# Replacing residues in a nanobody against CbbY

Our target is the bacterial protein CbbY: MQNQSTHARLSCLRGLILDLDGVLADTEDIHRQAYNLAFREAGISLEWSYDDYRSRLIQSAGSKLQGVTVPDGIKDRTAFLDHLYDRKRRHYLELIRSPELKPRPGIVRLVDEALECGVALASASTCAREGAMAILHHCLGAERVRRFITIRAGDDAPRRKPAPDIYLLALEDLALPPENCIAIEDSLHGLEAAHAAGLWTLVTPSQYTVGDDFSPADQIAADLDQGNISIVSLDRDLLRTRIRNDTGLK

Our starting nanobody, numbered sequentially along its chain, is: DVQLVESGGGLVQPGGSLRLSCAYSGSLSSSYYMDWYRQAPGKERELVAGIFVIEGLDADSTNYADSVKGRFTISRDSAKNTVYLQMNSLKPEDTAVYYCNAFVFGSGSGYDYWGQGTQVTVSS

Backbone model:
Amino acid sequence: MQNQSTHARLSCLRGLILDLDGVLADTEDIHRQAYNLAFREAGISLEWSYDDYRSRLIQSAGSKLQGVTVPDGIKDRTAFLDHLYDRKRRHYLELIRSPELKPRPGIVRLVDEALECGVALASASTCAREGAMAILHHCLGAERVRRFITIRAGDDAPRRKPAPDIYLLALEDLALPPENCIAIEDSLHGLEAAHAAGLWTLVTPSQYTVGDDFSPADQIAADLDQGNISIVSLDRDLLRTRIRNDTGLK
Amino acid sequence: DVQLVESGGGLVQPGGSLRLSCAYSGSLSSSYYMDWYRQAPGKERELVAGIFVIEGLDADSTNYADSVKGRFTISRDSAKNTVYLQMNSLKPEDTAVYYCNAFVFGSGSGYDYWGQGTQVTVSS
Repeated sequence: MQNQSTHARLSCLRGLILDLDGVLADTEDIHRQAYNLAFREAGISLEWSYDDYRSRLIQSAGSKLQGVTVPDGIKDRTAFLDHLYDRKRRHYLELIRSPELKPRPGIVRLVDEALECGVALASASTCAREGAMAILHHCLGAERVRRFITIRAGDDAPRRKPAPDIYLLALEDLALPPENCIAIEDSLHGLEAAHAAGLWTLVTPSQYTVGDDFSPADQIAADLDQGNISIVSLDRDLLRTRIRNDTGLK
Repeated sequence: DVQLVESGGGLVQPGGSLRLSCAYSGSLSSSYYMDWYRQAPGKERELVAGIFVIEGLDADSTNYADSVKGRFTISRDSAKNTVYLQMNSLKPEDTAVYYCNAFVFGSGSGYDYWGQGTQVTVSS
């Protein structure tokens, strides 16, 4: 299907692929809070600090719960941890619905600009699907969410970020080449995944990532408003990168 | 394989009430939208009310078109696989065919399912 925009014509940009945690909203600490609530409910004497949870975000394999010591008398460790994760997911979903949680500056505006310009929207996150849908709905509302071509969630891909799998699935669904798409990420693992999928990547560092070295990113902005990021500016910057690559002026 | 069947339409006087039902069969994902749309003669189909569902949560998120806020209420009975639209204080401009819609993200991509529609006529 051809893009038929009633607004400015774009040179290069045809797809925008969004990470969720840290990009749509500062939700990663809500995951930490939800884990801690699940631990308390289960009678587990464990509370993850910011540092504890941040260290677990770096791991790319398995559940964050794999190292958790189960109480004496539990016969099926896997079933217990599955139940604990299910409780965590419910707490997370309840916390996400708080009216105190706001989208990050500029993300709703950028989504609206993308829709006006006929830029296809996708998300690519490591969240469980219900969590991804919850944050998308909370931040963007039903009308915007229905306009996404695809929502790729954590269970969709065999390997997690920094492997490119989730982005490659999103690109397949969009039916677009990576050179016509931009990824927005907040993390090093996300940046690496997007780059390995061939995507020009804007990084907006978030609560858990502000101290990381994002010098490999194609562009860095504190947030989309402070960076004066628009669909038109992204189209221009994508085009500039294509011209530099074609002429060897890197 | 989702099938939607609307019922409850009819002729009613201004100021009256109707309750529309949308029964669905088949499998929906663990999260989905159920919406009521309407289409008056010569006009485009417009959203009237919607509900966002995550299975296992108690509360649903609802939204309404400005033209029906305070008069229409969307609700759900998960045990009966049915979504309702309670329409109160009906006006002639509410006359339309009302359609039930389910929208889900399956294996990444979004899909719409539509019912056949039910006529609502508000006339003195």

Every structure and binding outcome here is a computer prediction, not a measurement.

## p.Glu55Leu

In the p.Glu55Leu mutant, the binder's predicted hold on the target is weaker. Position 55 sits in CDR2, where neither glutamate nor leucine makes a steady contact with CbbY, so the contacts don't explain the loss. The starting design remains the running best.

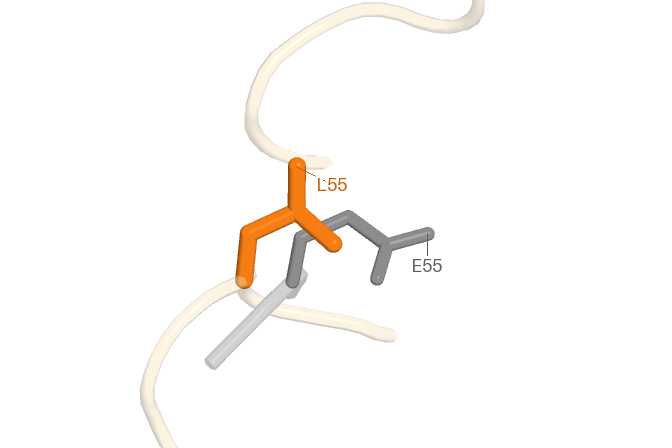
Close-up of p.Glu55Leu, with the old side chain gray and the new one orange; target residues, blue in close-ups, are too distant to appear here. Each close-up shows one of several predicted models, with close polar atoms joined by dashes; the text counts only contacts that most of the models share.

## p.Phe103Ser

With p.Phe103Ser, interaction with the target is predicted to be strongly disfavoured. Phe103, in CDR3, lies against the target's Arg146, and the serine mutant cannot be placed reliably on CbbY. An aromatic ring offers arginine a broad surface to rest on, which little serine presumably cannot supply. We keep phenylalanine.

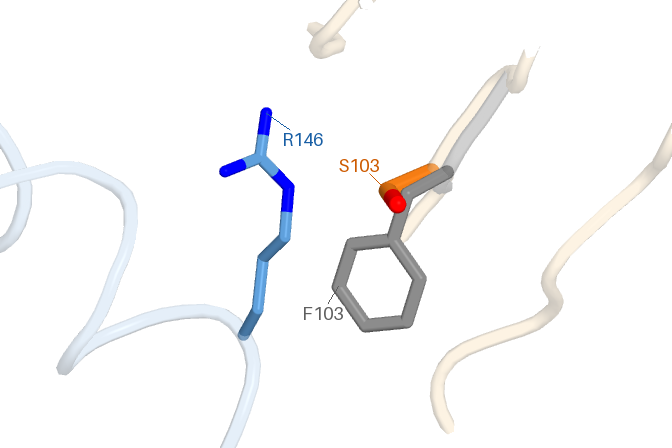
Close-up of p.Phe103Ser with target Arg146.

## p.Ile54Ala, p.Asp58Asn, p.Phe105Tyr and p.Ser107His

The sequence containing these four replacements is modelled as binding far more loosely. In the running best, CDR2 sets Ile54 against target Leu93, Glu130 and Ala134, and pairs Asp58 with target Arg90. In CDR3, Phe105 nestles among target Met133, Val145, Thr150 and Ile151, while the Ser107 backbone hydrogen-bonds to target Arg152. Shortening Ile54 could cost packing, but the mutant has no trustworthy pose and we can't single out a cause. We keep none of them.

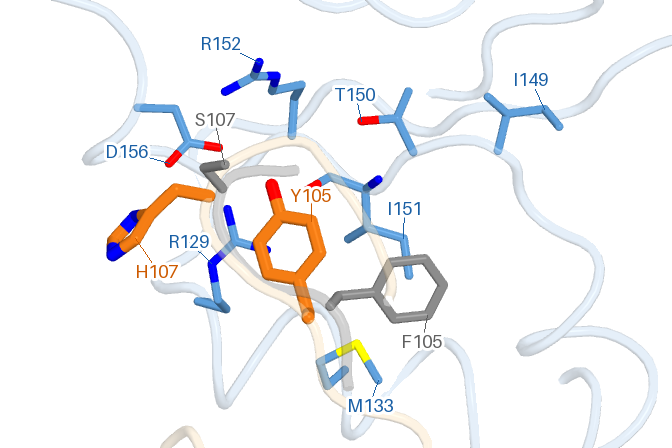
p.Phe105Tyr and p.Ser107His laid onto the earlier pose, near target Met133, Ile151 and Arg152.

## p.Asp58Glu, p.Val104Phe, p.Phe105Tyr and p.Gly106Arg

With these four replacements, the binder is expected to bind more tightly, and this mutant becomes the running best. Tyr105 keeps the ring's packing against target Met133, Thr150 and Ile151, and adds hydrogen bonds to the target backbone at Val145 and Phe148. That is what tyrosine offers over phenylalanine: the same ring with a polar tip.

Meanwhile, Glu58 gives up the salt bridge to target Arg90. In CDR3, position 104 has no steady contact before or after, and Arg106 loses glycine's faint brush with target Arg129. Tyr105 is the tempting explanation, but it isn't tested alone, and it was also in the previous mutant.

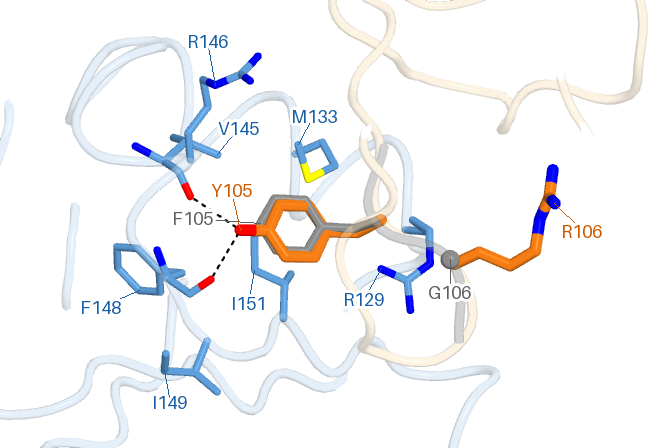
p.Phe105Tyr and p.Gly106Arg, with target residues including Arg129, Met133, Val145 and Phe148.

## p.Ser30Gly, p.Tyr33Gly, p.Phe52Asn and p.Phe103Tyr

Together, these replacements probably impair binding severely, and we drop them. In CDR1, Ser30 hydrogen-bonds to target Glu130 and Tyr33 to target His137. CDR2's Phe52 covers target Met133 and His137, and Phe103 meets target Arg146. No convincing complex emerges for the mutant. Stripping the rings from around the target's His137 is a plausible cause, though the other changes may contribute.

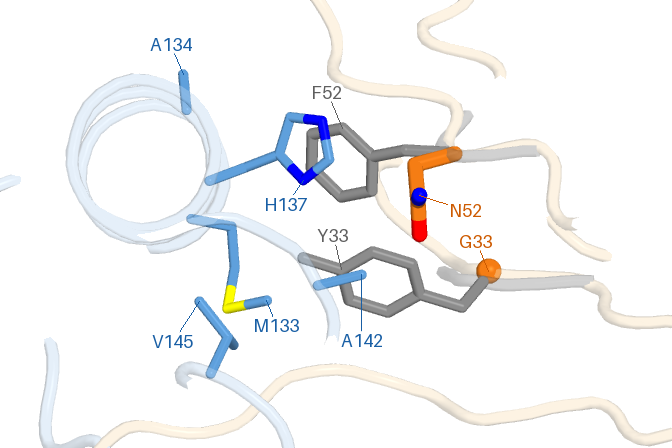
p.Tyr33Gly and p.Phe52Asn laid onto the earlier pose, near target Met133, His137 and Ala142.

## p.Gly56Leu

In the p.Gly56Leu mutant, the binder's computed hold on the target is stronger. Gly56, in CDR2, offers only a backbone hydrogen bond to target Arg90, whereas leucine reaches Arg89 and Leu93 on that target helix. The gain likely comes from nonpolar packing, since even arginine has a hydrocarbon stem. The binder's Ser30 loses its hydrogen bond to target Glu130, apparently an affordable price. Leu56 joins the running best.

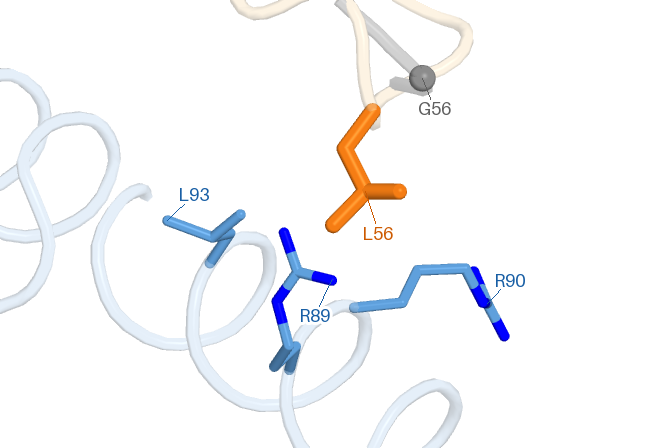
p.Gly56Leu with target Arg89, Arg90 and Leu93.

## p.Ala59Gln and p.Gly108Met

With this pair, interaction is predicted to be strongly disfavoured. In CDR2, position 59 keeps its backbone hydrogen bond to target Arg97. But look at CDR3, where the Gly108 backbone bonds to target Thr150 and to the backbone of target Ile151. Methionine trades those bonds for packing against target Arg152, and the binder's Ser107 loses its own bond to that arginine. Glycine may be what lets this loop lie so close. We keep neither replacement.

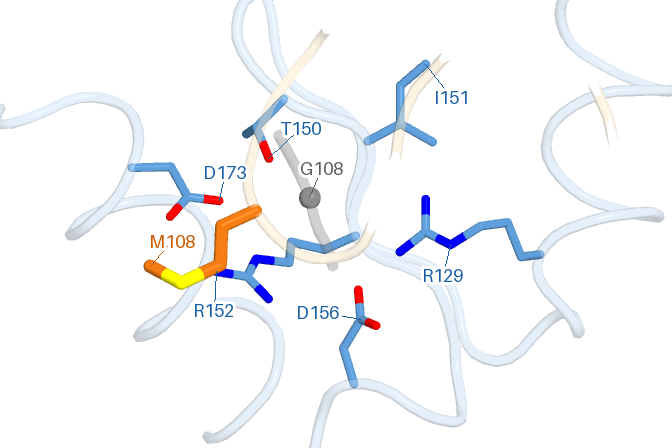
p.Gly108Met, with target residues including Thr150, Ile151 and Arg152.

## p.Ile54Tyr and p.Tyr105Thr

The sequence containing this pair is modelled as binding far more loosely, so the running best stands. Ile54 now rests on target Ala134, where tyrosine may be too bulky. At binder position 105, threonine seems too short to reproduce tyrosine's packing and its reach to the target backbone. Without a dependable pose, both ideas remain inferences.

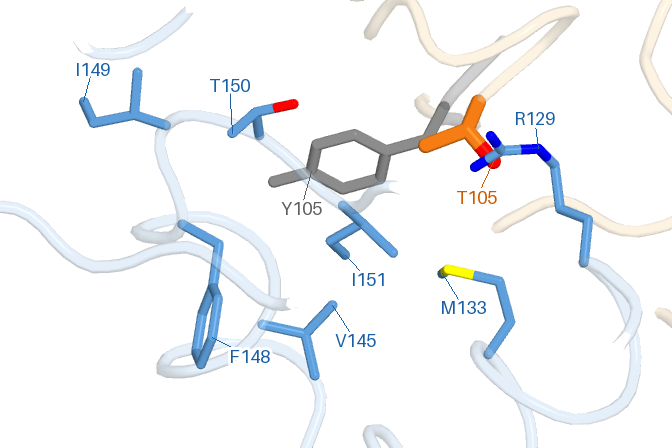
p.Tyr105Thr laid onto the earlier pose, near target Met133, Val145, Phe148 and Ile151.

## p.Tyr33Lys, p.Phe52Leu, p.Ile54Asp and p.Leu56Asn

With these four, the binder is expected to bind much less tightly, and we discard them. The original residues cover the target's helices: Tyr33 and Phe52 around its His137, Ile54 on its Ala134, and Leu56 on its Arg89 and Leu93. The mutant finds no reliable placement, perhaps because it swaps so much aromatic and nonpolar surface for charged or polar groups.

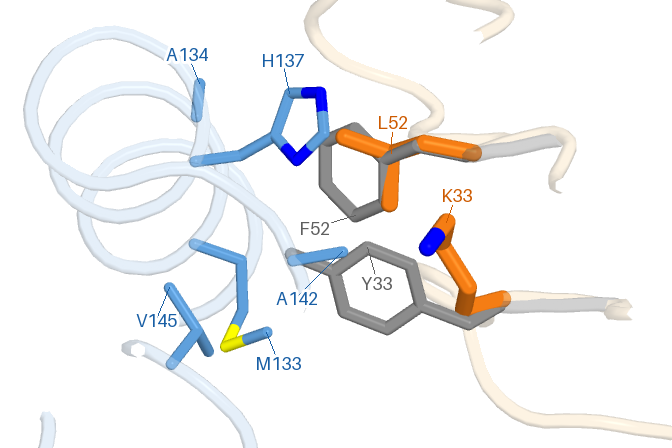
p.Tyr33Lys and p.Phe52Leu laid onto the earlier pose, near target Met133, Ala134 and His137.

## p.Ser31Asn and p.Ser107Tyr

This pair probably impairs binding greatly. Locally, little seems amiss. In CDR1, Asn31 keeps serine's contact with target Met133 and adds target Glu130, while Tyr107 retains the backbone bond to target Arg152. The losses appear in CDR2, where Leu57 and Ala59 both let go of target Arg97. That suggests a shift in how the binder sits, though we can't say which replacement causes it. Neither goes forward.

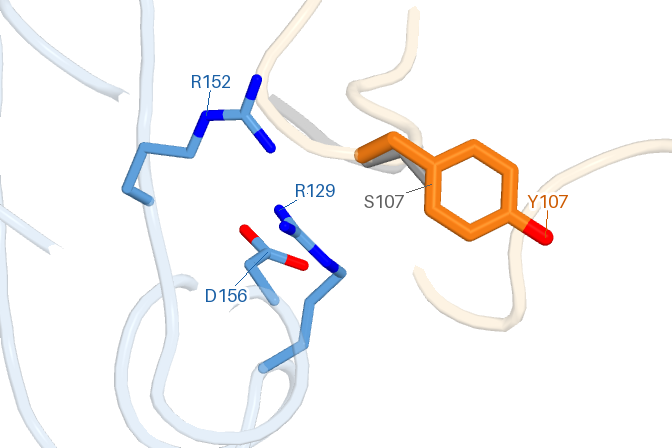
p.Ser107Tyr with target Arg129, Arg152 and Asp156.

## p.Tyr33Leu

In the p.Tyr33Leu mutant, the predicted hold on the target is much weaker. Tyr33 hydrogen-bonds to target His137 and lies against it, as well as against target Ala142 and Val145. Leucine retains only the Ala142 contact. Because this replacement stands alone, the lesson is cleaner: hydrophobicity seems insufficient without tyrosine's ring and hydroxyl. Tyr33 stays.

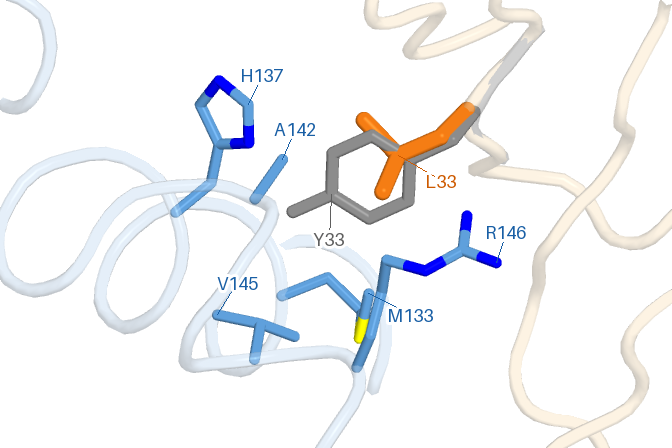
p.Tyr33Leu, with target residues including His137, Ala142 and Val145.

## p.Ser31Ala and p.Val53Thr

With this pair, the modelled interaction is essentially unaffected. Ala31 touches target Met133 just as serine does, which suggests the hydroxyl is dispensable. Position 53, in CDR2, makes no lasting contact as either valine or threonine. The running best doesn't change.

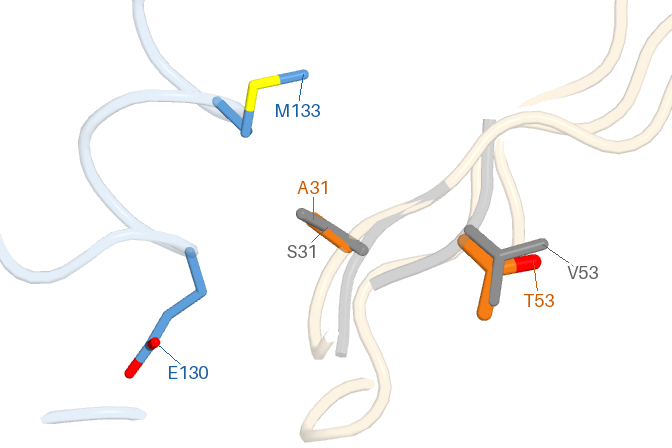
p.Ser31Ala and p.Val53Thr with target Glu130 and Met133.

## p.Phe52Arg, p.Leu56Asn, p.Leu57Glu and p.Tyr105Ser

The sequence containing these replacements is computed to bind far more loosely, and we set it aside. In the running best, Phe52 and Tyr105 both meet target Met133, Leu56 covers target Arg89 and Leu93, and Leu57 lies along target Leu93, Glu94 and Arg97. Each becomes a charged or small polar residue, and no credible pose remains. Lost packing is a likely reason, but we can't apportion it.

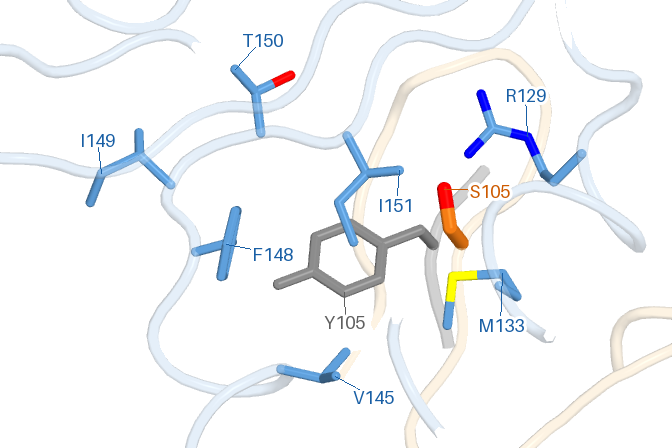
p.Tyr105Ser laid onto the earlier pose, near target Met133, Val145, Phe148 and Thr150.

## p.Tyr33Ser, p.Ile54Tyr, p.Asn101Glu and p.Phe103Trp

With this set, the binder is expected to bind much less tightly. In CDR3, Asn101 hydrogen-bonds to target Arg146 and Phe103 leans on it, so glutamate and tryptophan sound like reasonable partners. But the mutant also removes the Tyr33 ring from target His137 and enlarges position 54 beside target Ala134. Its placement is too uncertain to separate these effects, and we keep the running best.

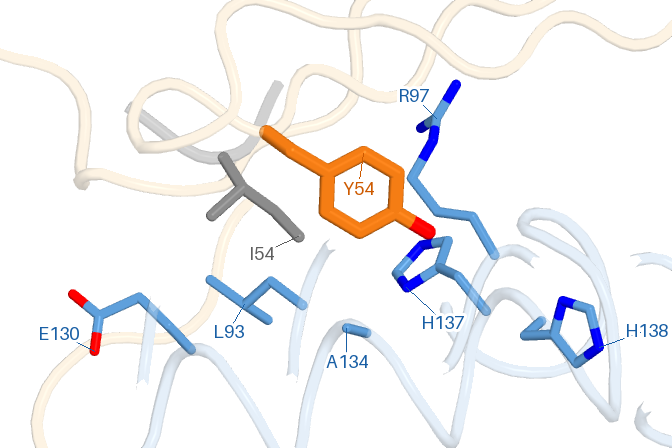
p.Ile54Tyr, with target residues including Leu93, Glu130, Ala134 and His137.

## p.Ser31Lys, p.Tyr33Trp, p.Leu57Val and p.Tyr105His

These four probably impair binding badly, and none is kept. Lysine puts a long, charged chain where Ser31 meets target Met133, and valine shortens Leu57 beside target Leu93. Tryptophan and histidine preserve rings, but lack the tyrosine hydroxyls that suit target His137 and the target backbone at Val145 and Phe148. Any of these could matter, as the modelled complex is too doubtful to interpret.

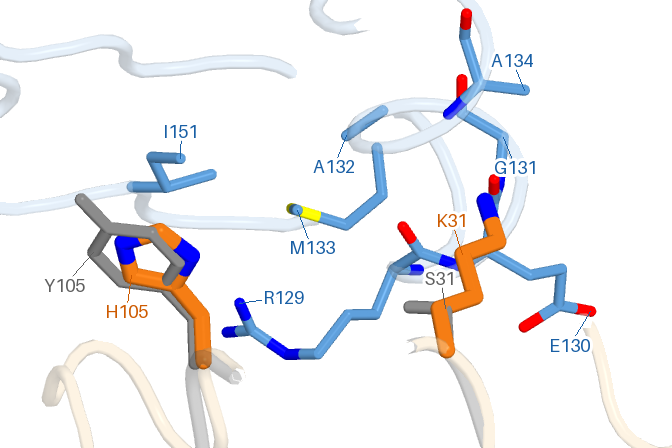
p.Tyr105His and p.Ser31Lys laid onto the earlier pose, near target Glu130, Met133 and Ile151.

## p.Ser31Ala and p.Gly110Pro

In this double mutant, the binder's predicted hold is stronger, and it becomes the running best. Ala31 maintains the contact with target Met133. In CDR3, Pro110 just grazes target Ile149, where glycine has no steady contact, and the binder's Phe52 gains packing against target Ala134. Proline may steady the loop. Since p.Ser31Ala made little difference alongside p.Val53Thr, we might suspect Pro110, but neither replacement is tested alone.

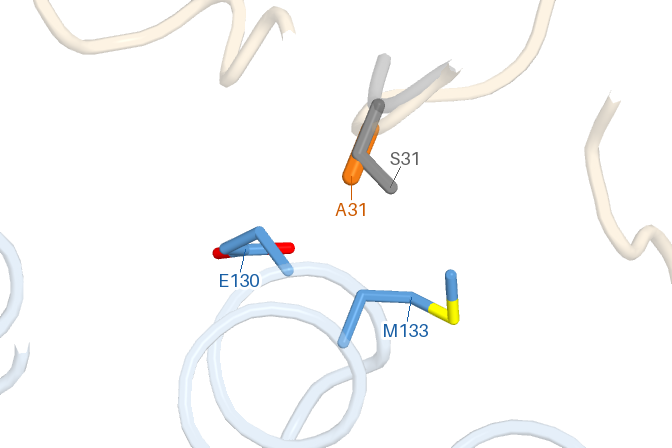
p.Ser31Ala with target Glu130 and Met133.

## The replacements carried forward

Our overall best carries p.Ser31Ala, p.Gly56Leu, p.Asp58Glu, p.Val104Phe, p.Phe105Tyr, p.Gly106Arg and p.Gly110Pro. It is predicted to bind far better than the start, with a confidently modelled interface.

Its sequence is: DVQLVESGGGLVQPGGSLRLSCAYSGSLSSAYYMDWYRQAPGKERELVAGIFVIELLEADSTNYADSVKGRFTISRDSAKNTVYLQMNSLKPEDTAVYYCNAFFYRSGSPYDYWGQGTQVTVSS

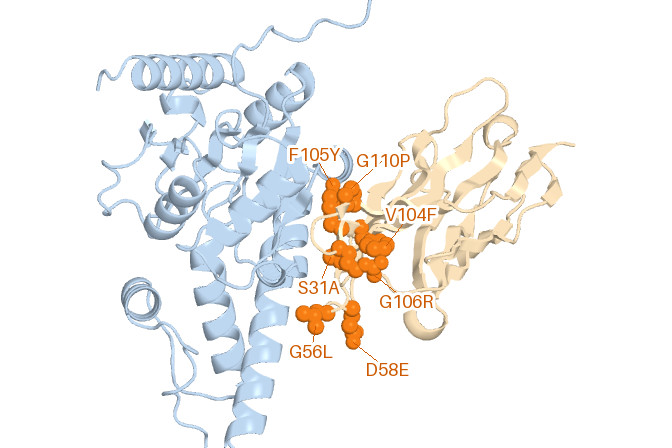
The whole final complex, with the target pale blue, the binder pale orange and side chains that differ from the start as orange spheres.

So what does CbbY want from a binder? Along its helices, the predictions favour aromatic and nonpolar side chains. The binder's Tyr33 supplies a ring and a hydrogen bond at target His137, Phe52 and Ile54 cover the patch around target Met133 and Ala134, and leucines at 56 and 57 lie by target Leu93. A small residue suffices at binder position 31.

In CDR3, they favour Tyr105, which packs while bonding to the target backbone, and Gly108, whose own backbone meets target Thr150 and Ile151. Proline at 110 may help too. The target's Arg146 is held by the binder's Phe103 ring, a hydrogen bond from Asn101, and salt bridges from Asp35 and Asp112.

The clearest things to avoid, each predicted to weaken binding alone, are leucine at binder position 33, serine at 103 and, for no visible reason, leucine at 55. The combined mutants argue more tentatively against bulk at 108, tyrosine at 54, and charged or small polar residues in place of the rings and leucines that carry this interface.